The binder, an antibody Fv, covered a surface of polyketide cyclase made up of a helix bearing acidic and polar side chains, neighboring loops and short stretches of strand.

Target sequence: MSQFSVFESTVLIHLPVHRVWELLTDWAAAPLWIHGIGSMHSDDPQLKVGTNLVYRVAGHERVYRVHELIENRLLILHTSENPDGLSYRYDLKDDAGYTEVVLQVAIINPDLSVEQCEELAANIRESEGDKLDQLRLYAEQAP

Starting antibody: VH: QVQLVQSGAEVKKPGASVKVSCKAFGYIFRFYDIHWVRQAPGQGLEWVGWIDPYNGDTNYAQKFQGRVTMTRDTSISTAYMELSRLRSDDTAVYYCARDFHFPTALLIWGQGTMVTVSS VL: DIQMTQSPSSVSASVGDRVTIACRASESVSNSLNWYQQRPGKAPQLLIYAAKLLHSGVPSRFSGSGSGTDFTLTINSLQPEDFATYYCQQDYDYPLTFGGGTKLEIK

Backbone model:
């Protein structure tokens, strides 16, 4: 399936990989580093492919669905239950005892033209382009 | 370009209803909520409510509950706000505005529709 | 409902001045605070979202600060086009609510 790349970002987080994974997947704490959400929780106590992550934006509920998961290495979230059809891919890699995180965001909705994708992508870059840096800041100040 | 174009000014008598339209151009209508905000002459901004064009869900400020109905027609990328049982203090410019996707800040505003309620 | 209180209600200033506008929420809204500019006869325009983030194309002389309940909009080196009314607005919870506005007038 064709994807439209929205943005890619990379950070080095001065924590070991398992610690960064714990912070990334601590859904209840997501509002501390994700702009504009009020809450986030999993619909399944066991995190696995197909798990829904329900989050609130000004009282409105939206959903990420876990598309792919490899503990301490890979998390892919899709918004396929939302009309935008976004994919959020987090890759974690050990880098000399610290963690390199790469975030790739793409539009995966096949019904959109390139022009329609560009308009949506510009808004997402503005509002979410610093998302990974916000994770880094949160992670490096956490005890 | 991306814009919201609203229907023209309305003059109504107390007790009547008004329906304001908001047509979207240049973006994917179903991806963004449409909010309605009003401003009485010389006054500040007041949120009326929103509609999700994808599924038609709405949320209204309690003050307007029971008097406002927000709808949309996705085939023509148009949102509507209908306010019933009009009173003189409903006299205002009514704006539609599109949010930002995330966060919900109101980014794109229509030009406004003046609704005048007078006996 | 979360009440938003702006101060001052009006301010008179000259081109080149620094102006500060305050906004207080009746309860914490975290960083869910937006600032709008409205010129006479025009629709509002977004300046700042998430308390501190400058919307694309907004001049860098505008800045936002604060979190929780107390927020500030600052305009450094006021320009002629900045004479307008400014509104804060929370988007933490429904209903969305605006401050009463601060009218910035030329001295």
């Amino acid at each position: 399936m064709s994807q439209f790349s929205v943005f890619e970002s990379t950070v080095l987080i001065h924590l070991p990989v398992h610690r960064v994974w714990e912070l990334l997947t601590d859904w209840a704490a997501a509002p501390l580093w994700i702009h504009g959400i009020g809450s986030m929780h999993s619909d399944d106590p066991q995190l696995k492919v197909g798990t829904n992550l329900v989050y609130r934006v000004a009282g409105h509920e939206r959903v990420y669905r876990v598309h792919e998961l490899i503990e301490n290495r890979l998390l892919i979230l899709h918004t396929s239950e939302n009309p935008d059809g976004l994919s959020y891919r987090y890759d974690l890699k050990d880098d000399a005892g610290y963690t390199e995180v790469v975030l790739q965001v793409a539009i995966i909705n096949p019904d959109l033209s390139v022009e329609q994708c560009e308009e949506l992508a510009a808004n997402i870059r503005e509002s979410e382009g610093d998302k990974l840096d916000q994770l880094r800041l949160y992670a490096e100040q956490a005890p | 370009q991306v814009q919201l174009v609203q229907s023209g000014a309305e003059v109504k008598k107390p007790g009547a209803s008004v329906k304001v339209s908001c047509k979207a151009f240049g973006y994917i209508f179903r991806f963004y909520d449409i909010h309605w905000v009003r401003q009485a002459p010389g006054q500040g901004l007041e949120w009326v409510g929103w509609i999700d064009p994808y599924n038609g869900d709405t949320n209204y400020a309690q003050k307007f509950q029971g008097r406002v109905t927000m709808t949309r027609d996705t085939s023509i990328s148009t949102a509507y706000m209908e306010l019933s049982r009009l009173r003189s203090d409903d006299t205002a410019v009514y704006y539609c505005a599109r949010d930002f996707h995330f966060p919900t800040a109101l980014l794109i505003w229509g030009q406004g529709t003046m609704v005048t309620v007078s006996s | 409902d979360i009440q938003m209180t702006q101060s001052p209600s009006s301010v008179s200033a000259s081109v080149g001045d620094r102006v500060t506008i305050a906004c207080r929420a009746s309860e914490s809204v975290s960083n869910s605070l937006n600032w709008y500019q409205q010129r006479p006869g025009k629709a509002p325009q977004l300046l700042i979202y998430a308390a501190k983030l400058l919307h694309s194309g907004v001049p860098s002389r505008f800045s936002g600060s604060g979190s929780g309940t107390d927020f500030t909009l600052t305009i450094n080196s006021l320009q002629p086009e900045d004479f307008a009314t400014y509104y804060c607005q929370q988007d933490y919870d429904y209903p969305l609510t605006f401050g009463g506005g601060t009218k910035l007038e030329i001295k």

The helix presented Glu119, Asn123 and Glu126, while Val57, Pro83 and Leu112 offered nonpolar surface elsewhere. Numbering is sequential along each chain and follows no antibody scheme, and residues without a heavy-chain or light-chain label belong to the target. All structures, and all effects on binding, were computed rather than measured. Each trial was compared with the baseline, the best design up to that point, and only improvements were carried forward.

## Trial 1

Heavy-chain Tyr27 to Ile, heavy-chain Tyr54 to Ala and light-chain Tyr49 to Glu replaced rings lying against Glu119, Pro83 and Glu126, respectively. The last had also hydrogen-bonded to the Glu126 backbone. The combination was predicted to be unfavorable for binding. No reliable structure emerged, but a new carboxylate beside Glu126 may have been repelled.

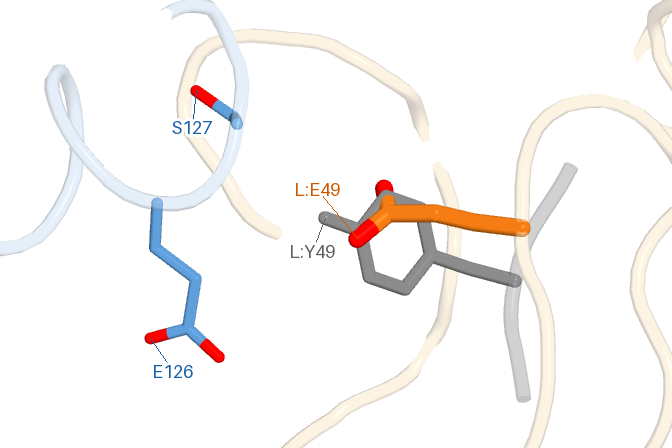
Light-chain Tyr49 to Glu beside Glu126 and Ser127, with the old side chain gray, the new one orange and target residues blue. Each close-up shows one of several predicted models, with close polar atoms joined by dashes; the text follows the consensus of the predictions, so the two can differ.

## Trial 2

The binder was changed by light-chain Ser56 to Pro and light-chain Tyr92 to Met. The serine's backbone had hydrogen-bonded to Glu126, and the tyrosine had grazed Ala58. What followed was impaired predicted binding. The pose was uncertain, although proline, lacking an amide hydrogen, could have broken the bond to Glu126.

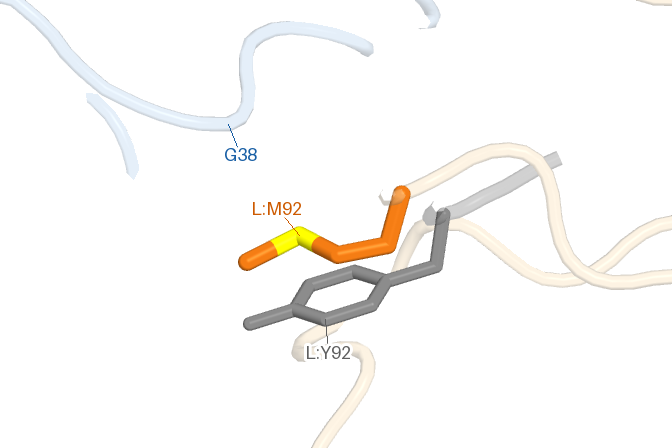
Light-chain Tyr92 to Met, shown with target Gly38.

## Trial 3

Heavy-chain Tyr32 to His altered a hydrogen-bond partner of Glu119 and Asn123, while heavy-chain Tyr54 to Leu replaced the ring on Pro83. Together they weakened computed binding. The variant could not be placed with confidence, and neither change could be blamed individually.

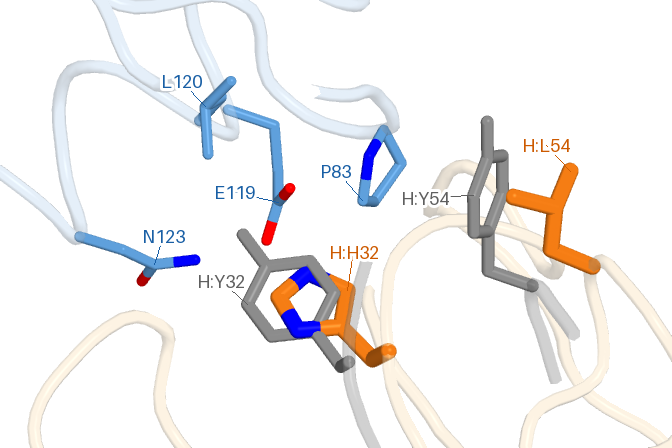
Heavy-chain Tyr32 to His and Tyr54 to Leu, with target Pro83, Glu119 and Asn123.

## Trial 4

Heavy-chain Phe31 to Ile removed a ring touching Pro83, Asp84, Leu112 and Leu120. Heavy-chain Phe102 to Leu removed another from Tyr55 and Val57, at a position whose backbone bonded to Ser127. The pair rendered the antibody a more potent binder in the prediction, and both entered the baseline.

The isoleucine kept Leu112 and Leu120, the leucine kept Val57, and heavy-chain Tyr32 settled against Glu119. Smaller aliphatic groups may have fitted these nonpolar patches more easily, though their separate contributions were unknown.

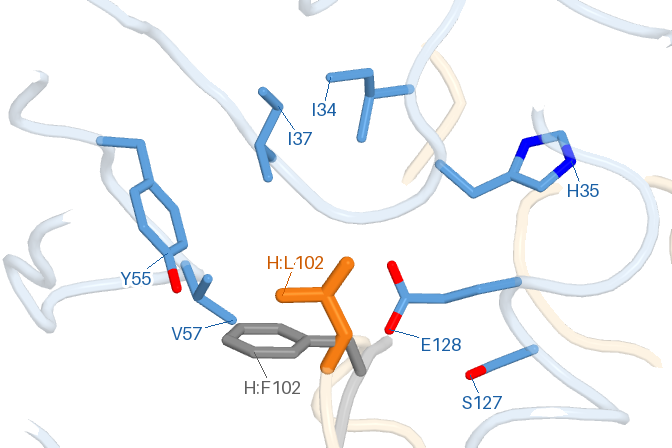
Heavy-chain Phe102 to Leu, with target Tyr55, Val57 and Ser127.

## Trial 5

Heavy-chain Leu102 to Ile moved the branch point of the side chain resting on Val57. According to the prediction, this variant bound about as well as the baseline. It regained the Tyr55 contact and the backbone bond to Ser127, while heavy-chain Phe100 lost touch with Ser127. Either isomer apparently suited the site, and leucine stayed.

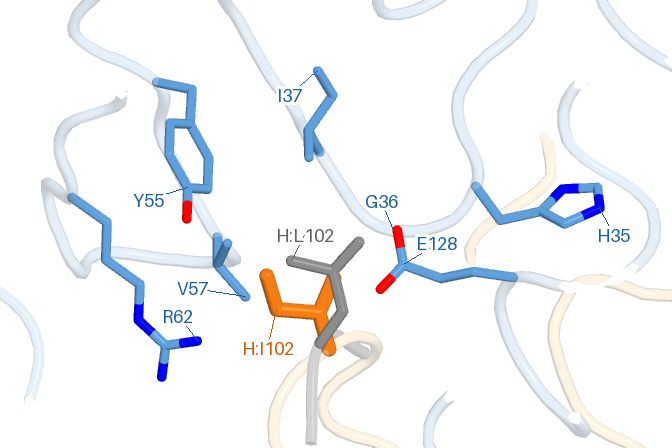
Heavy-chain Leu102 to Ile, with target Tyr55, Val57 and Arg62.

## Trial 6

Heavy-chain His101 to Asn and light-chain His55 to Leu replaced histidines that had touched and hydrogen-bonded to Asp84 and Glu126, respectively. The computed verdict was a probable large loss of affinity. No dependable pose was found. Leucine cannot hydrogen-bond through its side chain and asparagine has a shorter reach, so either carboxylate may have lost its partner.

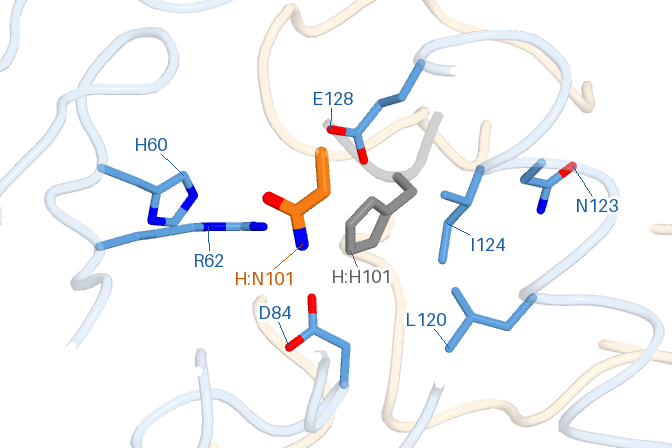
Heavy-chain His101 to Asn, overlaid on the baseline pose, with target Asp84, Leu120 and Ile124.

## Trial 7

Heavy-chain Tyr54 to Arg altered the contact with Pro83, and heavy-chain Arg98 to Asn altered the residue salt-bridged to Glu119. The pair was predicted to be strongly unfavorable for binding. Loss of the charge pairing was a plausible cause, but there was no trustworthy structure to support it.

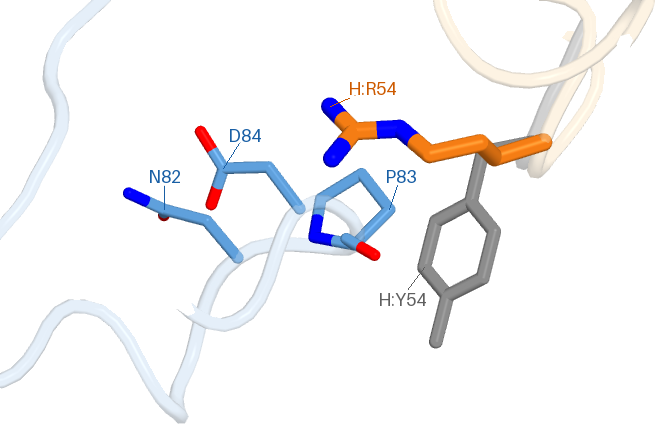
Heavy-chain Tyr54 to Arg, overlaid on the baseline pose, with target Asn82, Pro83 and Asp84.

## Trial 8

Heavy-chain Gly26 to Val added a side chain where the binder had only brushed Glu119. No net effect on predicted binding followed. The valine reached Glu115 and light-chain Tyr92 gained a backbone bond to Arg56, while light-chain Ala50 left His35. These shifts may have been minor or may have offset one another.

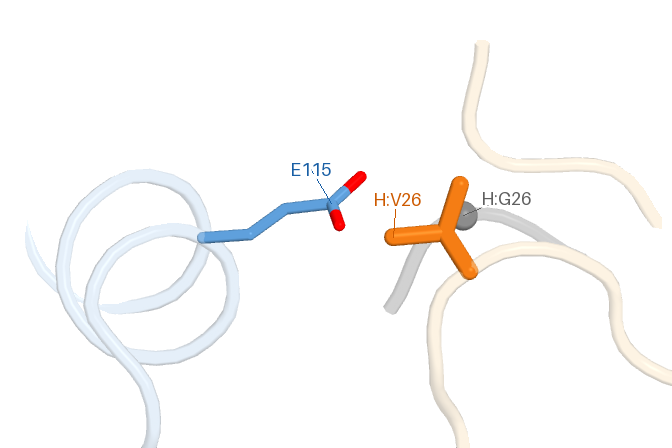
Heavy-chain Gly26 to Val, with target Glu115.

## Trial 9

Heavy-chain Tyr32 to Phe removed only the hydroxyl from a residue that lay against Glu119 and hydrogen-bonded to it and Asn123. This weakened modelled binding. The ring rested on Asn123 with both bonds gone, and heavy-chain Arg98 picked up a bond to Asn123. In this baseline, the hydroxyl seemed worth more than that replacement.

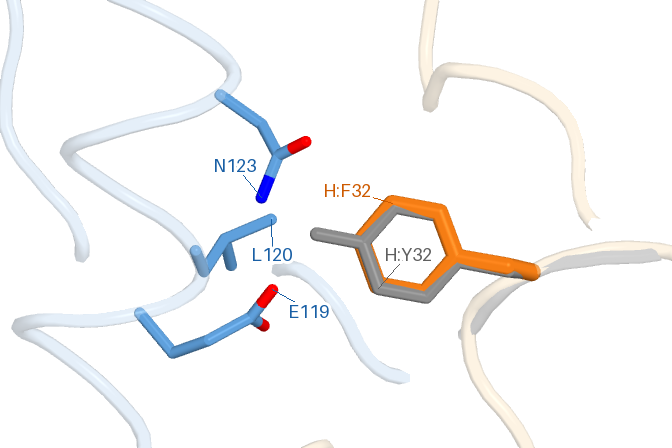
Heavy-chain Tyr32 to Phe, with target Glu119, Leu120 and Asn123.

## Trial 10

Heavy-chain Ile28 to Thr shortened a side chain touching Leu112 and Gln116, and light-chain Ser56 to His enlarged a residue bonded through its backbone to Glu126. They left the binder neither more nor less potent in the prediction. Threonine kept only Gln116, while histidine preserved the backbone bond, which apparently did not require serine.

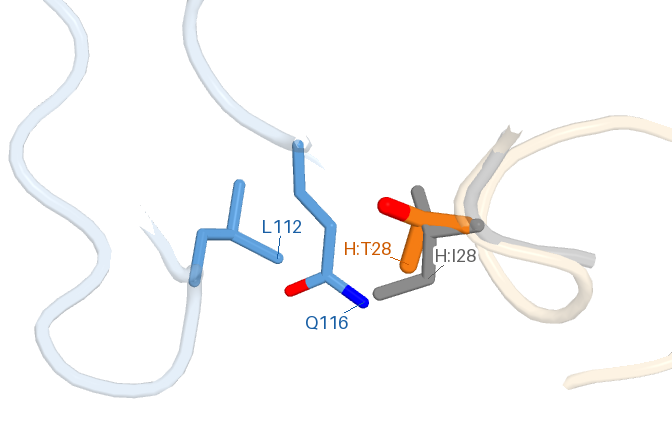
Heavy-chain Ile28 to Thr, with target Leu112 and Gln116.

## Trial 11

Heavy-chain Ile28 to Ala cut the side chain on Leu112 and Gln116 back to a methyl group. According to the prediction, the variant bound far better than the baseline, which it replaced. Alanine kept Gln116 and lost Leu112, just as threonine had, so the contacts did not explain the gain. Removing the beta branch shared by isoleucine and threonine may have eased the loop's fit.

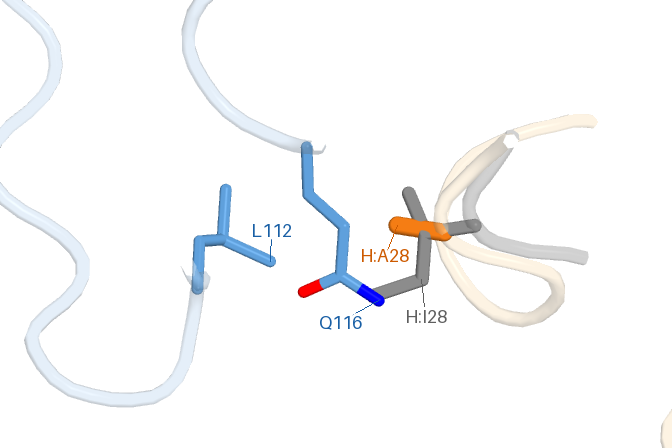
Heavy-chain Ile28 to Ala, with target Leu112 and Gln116.

## Trial 12

Light-chain Leu53 to Met exchanged one nonpolar side chain for another against His35. The calculation suggested no real difference in affinity. Methionine maintained the contact, which seemed undemanding about shape.

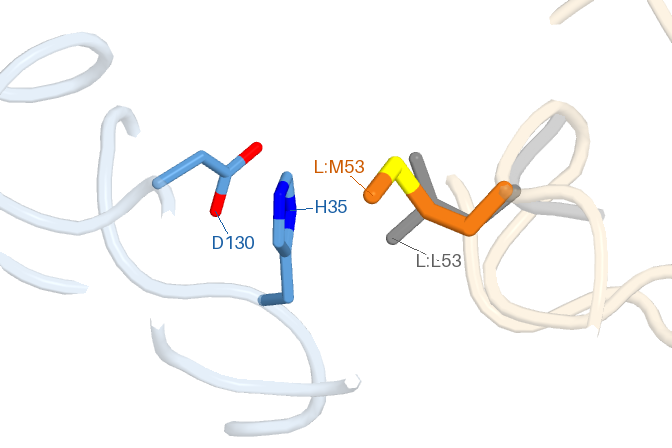
Light-chain Leu53 to Met, with target His35 and Asp130.

## Trial 13

Heavy-chain Tyr32 to Phe again removed the hydroxyl serving Glu119 and Asn123, now with light-chain Leu53 to Ser at the His35 contact. The pair was predicted to be neutral for binding.

Phenylalanine lay against Leu120 and Asn123, and serine made no lasting contact. Heavy-chain Arg98 bonded to Asn123, and heavy-chain Leu102 reached Gly36. The newer baseline or the serine may have offset the cost seen in trial 9.

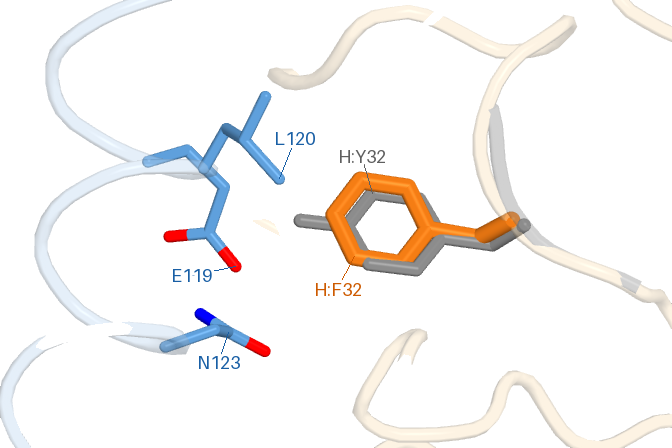
Heavy-chain Tyr32 to Phe beside target Glu119, Leu120 and Asn123.

## Trial 14

Three heavy-chain changes came together: Arg98 to Ile, His101 to Lys and Thr104 to Met. The arginine had paired with Glu119, the histidine had bonded to Asp84 and touched Leu120, and the threonine had rested on Val57. Severe impairment of predicted binding followed, with no credible pose. As in trials 6 and 7, disturbing the partners of target carboxylates was a likely but unproven cause.

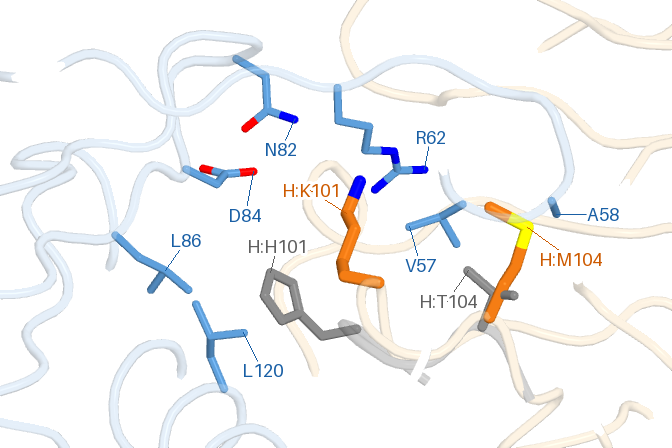
Heavy-chain His101 to Lys and Thr104 to Met, with target Val57, Asp84 and Leu120.

## Trial 15

Heavy-chain Tyr32 to Leu took both ring and hydroxyl away from Glu119 and Asn123. The change weakened computed binding. Leucine only skimmed Asn123, and no new contacts arose elsewhere, suggesting that the tyrosine's interactions were missed when nothing compensated.

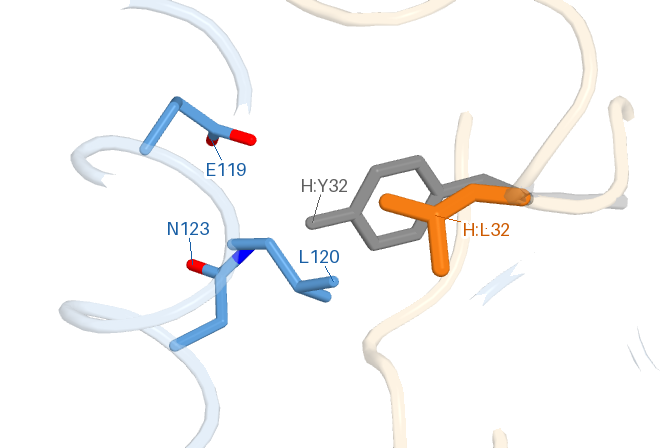
Heavy-chain Tyr32 to Leu, with target Glu119, Leu120 and Asn123.

## Trial 16

Heavy-chain Tyr32 to Arg replaced the same partner of Glu119 and Asn123. With it came light-chain Tyr92 to Glu, at a backbone bond to Arg56, and light-chain Tyr94 to Leu, against Ala58, Gly59 and His60. The three left predicted binding potency essentially unchanged.

Neither arginine nor glutamate held a stable contact, and leucine kept Ala58 and Gly59. Heavy-chain Asp33 and Asp52 both met the target's His60, and heavy-chain Trp50 bonded to the Ala58 backbone, perhaps making up for the losses.

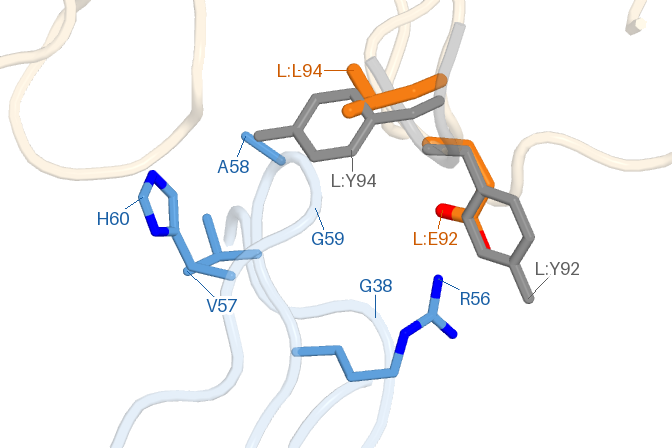
Light-chain Tyr94 to Leu and Tyr92 to Glu, with target Arg56, Ala58, Gly59 and His60.

## Trial 17

Heavy-chain Phe100 to Leu replaced a ring on Glu126 and Ser127, heavy-chain Pro103 to Thr altered a residue grazing Gly36 and Ser127, and light-chain Leu53 to Ser shortened the side chain on His35. According to the prediction, this variant bound better than the baseline, and all three changes were kept.

The new leucine lay against Asn123 and formed a backbone hydrogen bond to it. Threonine brushed Ala58, serine had no steady partner, and the target's His60 gained contacts with heavy-chain Asp33 and Asp52. A reseating of the heavy-chain loops may have helped, but no single change could be credited.

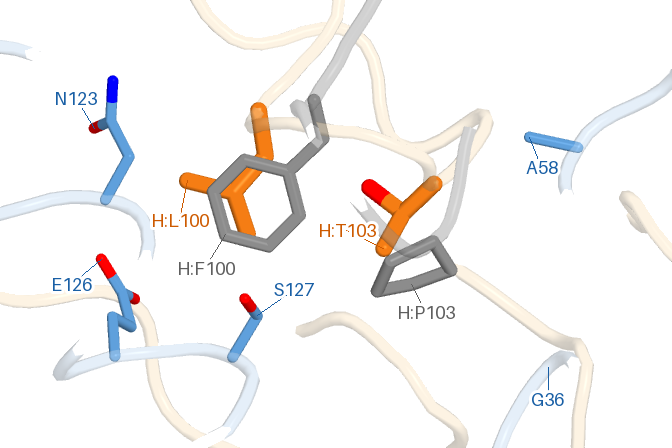
Heavy-chain Phe100 to Leu and Pro103 to Thr, with target Ala58, Asn123, Glu126 and Ser127.

## What the predictions favored

The design from trial 17 was the best overall and was predicted to bind far better than the starting antibody. It carried light-chain Ser53 along with heavy-chain Ala28, Ile31, Leu100, Leu102 and Thr103.

Final antibody: VH: QVQLVQSGAEVKKPGASVKVSCKAFGYAFRIYDIHWVRQAPGQGLEWVGWIDPYNGDTNYAQKFQGRVTMTRDTSISTAYMELSRLRSDDTAVYYCARDLHLTTALLIWGQGTMVTVSS VL: DIQMTQSPSSVSASVGDRVTIACRASESVSNSLNWYQQRPGKAPQLLIYAAKSLHSGVPSRFSGSGSGTDFTLTINSLQPEDFATYYCQQDYDYPLTFGGGTKLEIK

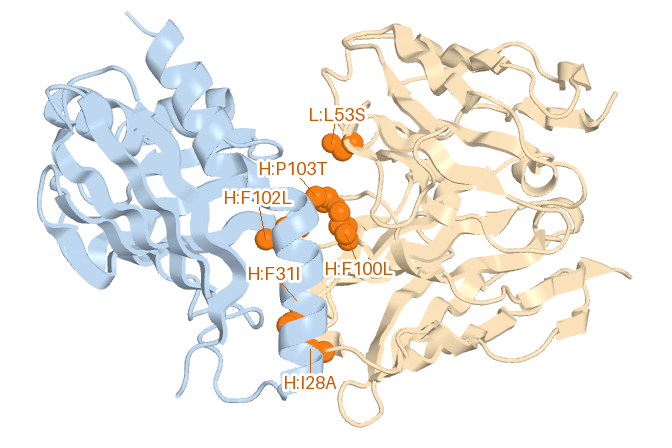
The final complex, with the target pale blue, the binder pale orange and side chains that differ from the start as orange spheres.

The predictions favored keeping a polar partner for the target's carboxylates: positively charged heavy-chain Arg98 for Glu119, heavy-chain His101 for Asp84, and light-chain His55 and the backbone of light-chain Ser56 for Glu126. Every large loss involved replacing that arginine or a histidine, though always alongside other changes. Tyrosine was the safest choice at heavy-chain position 32, where lone replacements lowered predicted binding and two combinations merely broke even.

Around these polar contacts, the predictions favored modest aliphatic side chains on the heavy chain: alanine at 28 beside Gln116, isoleucine at 31 against Leu112 and Leu120, leucine at 100 against Asn123, and leucine or isoleucine at 102 against Val57. Only the alanine's benefit was isolated. Light-chain position 53 appeared tolerant, and extra contacts were no guarantee of improvement.

On the weaker evidence of combined changes, the predictions argued against replacing heavy-chain Tyr54, putting proline at light-chain position 56, or setting an acidic side chain beside Glu126.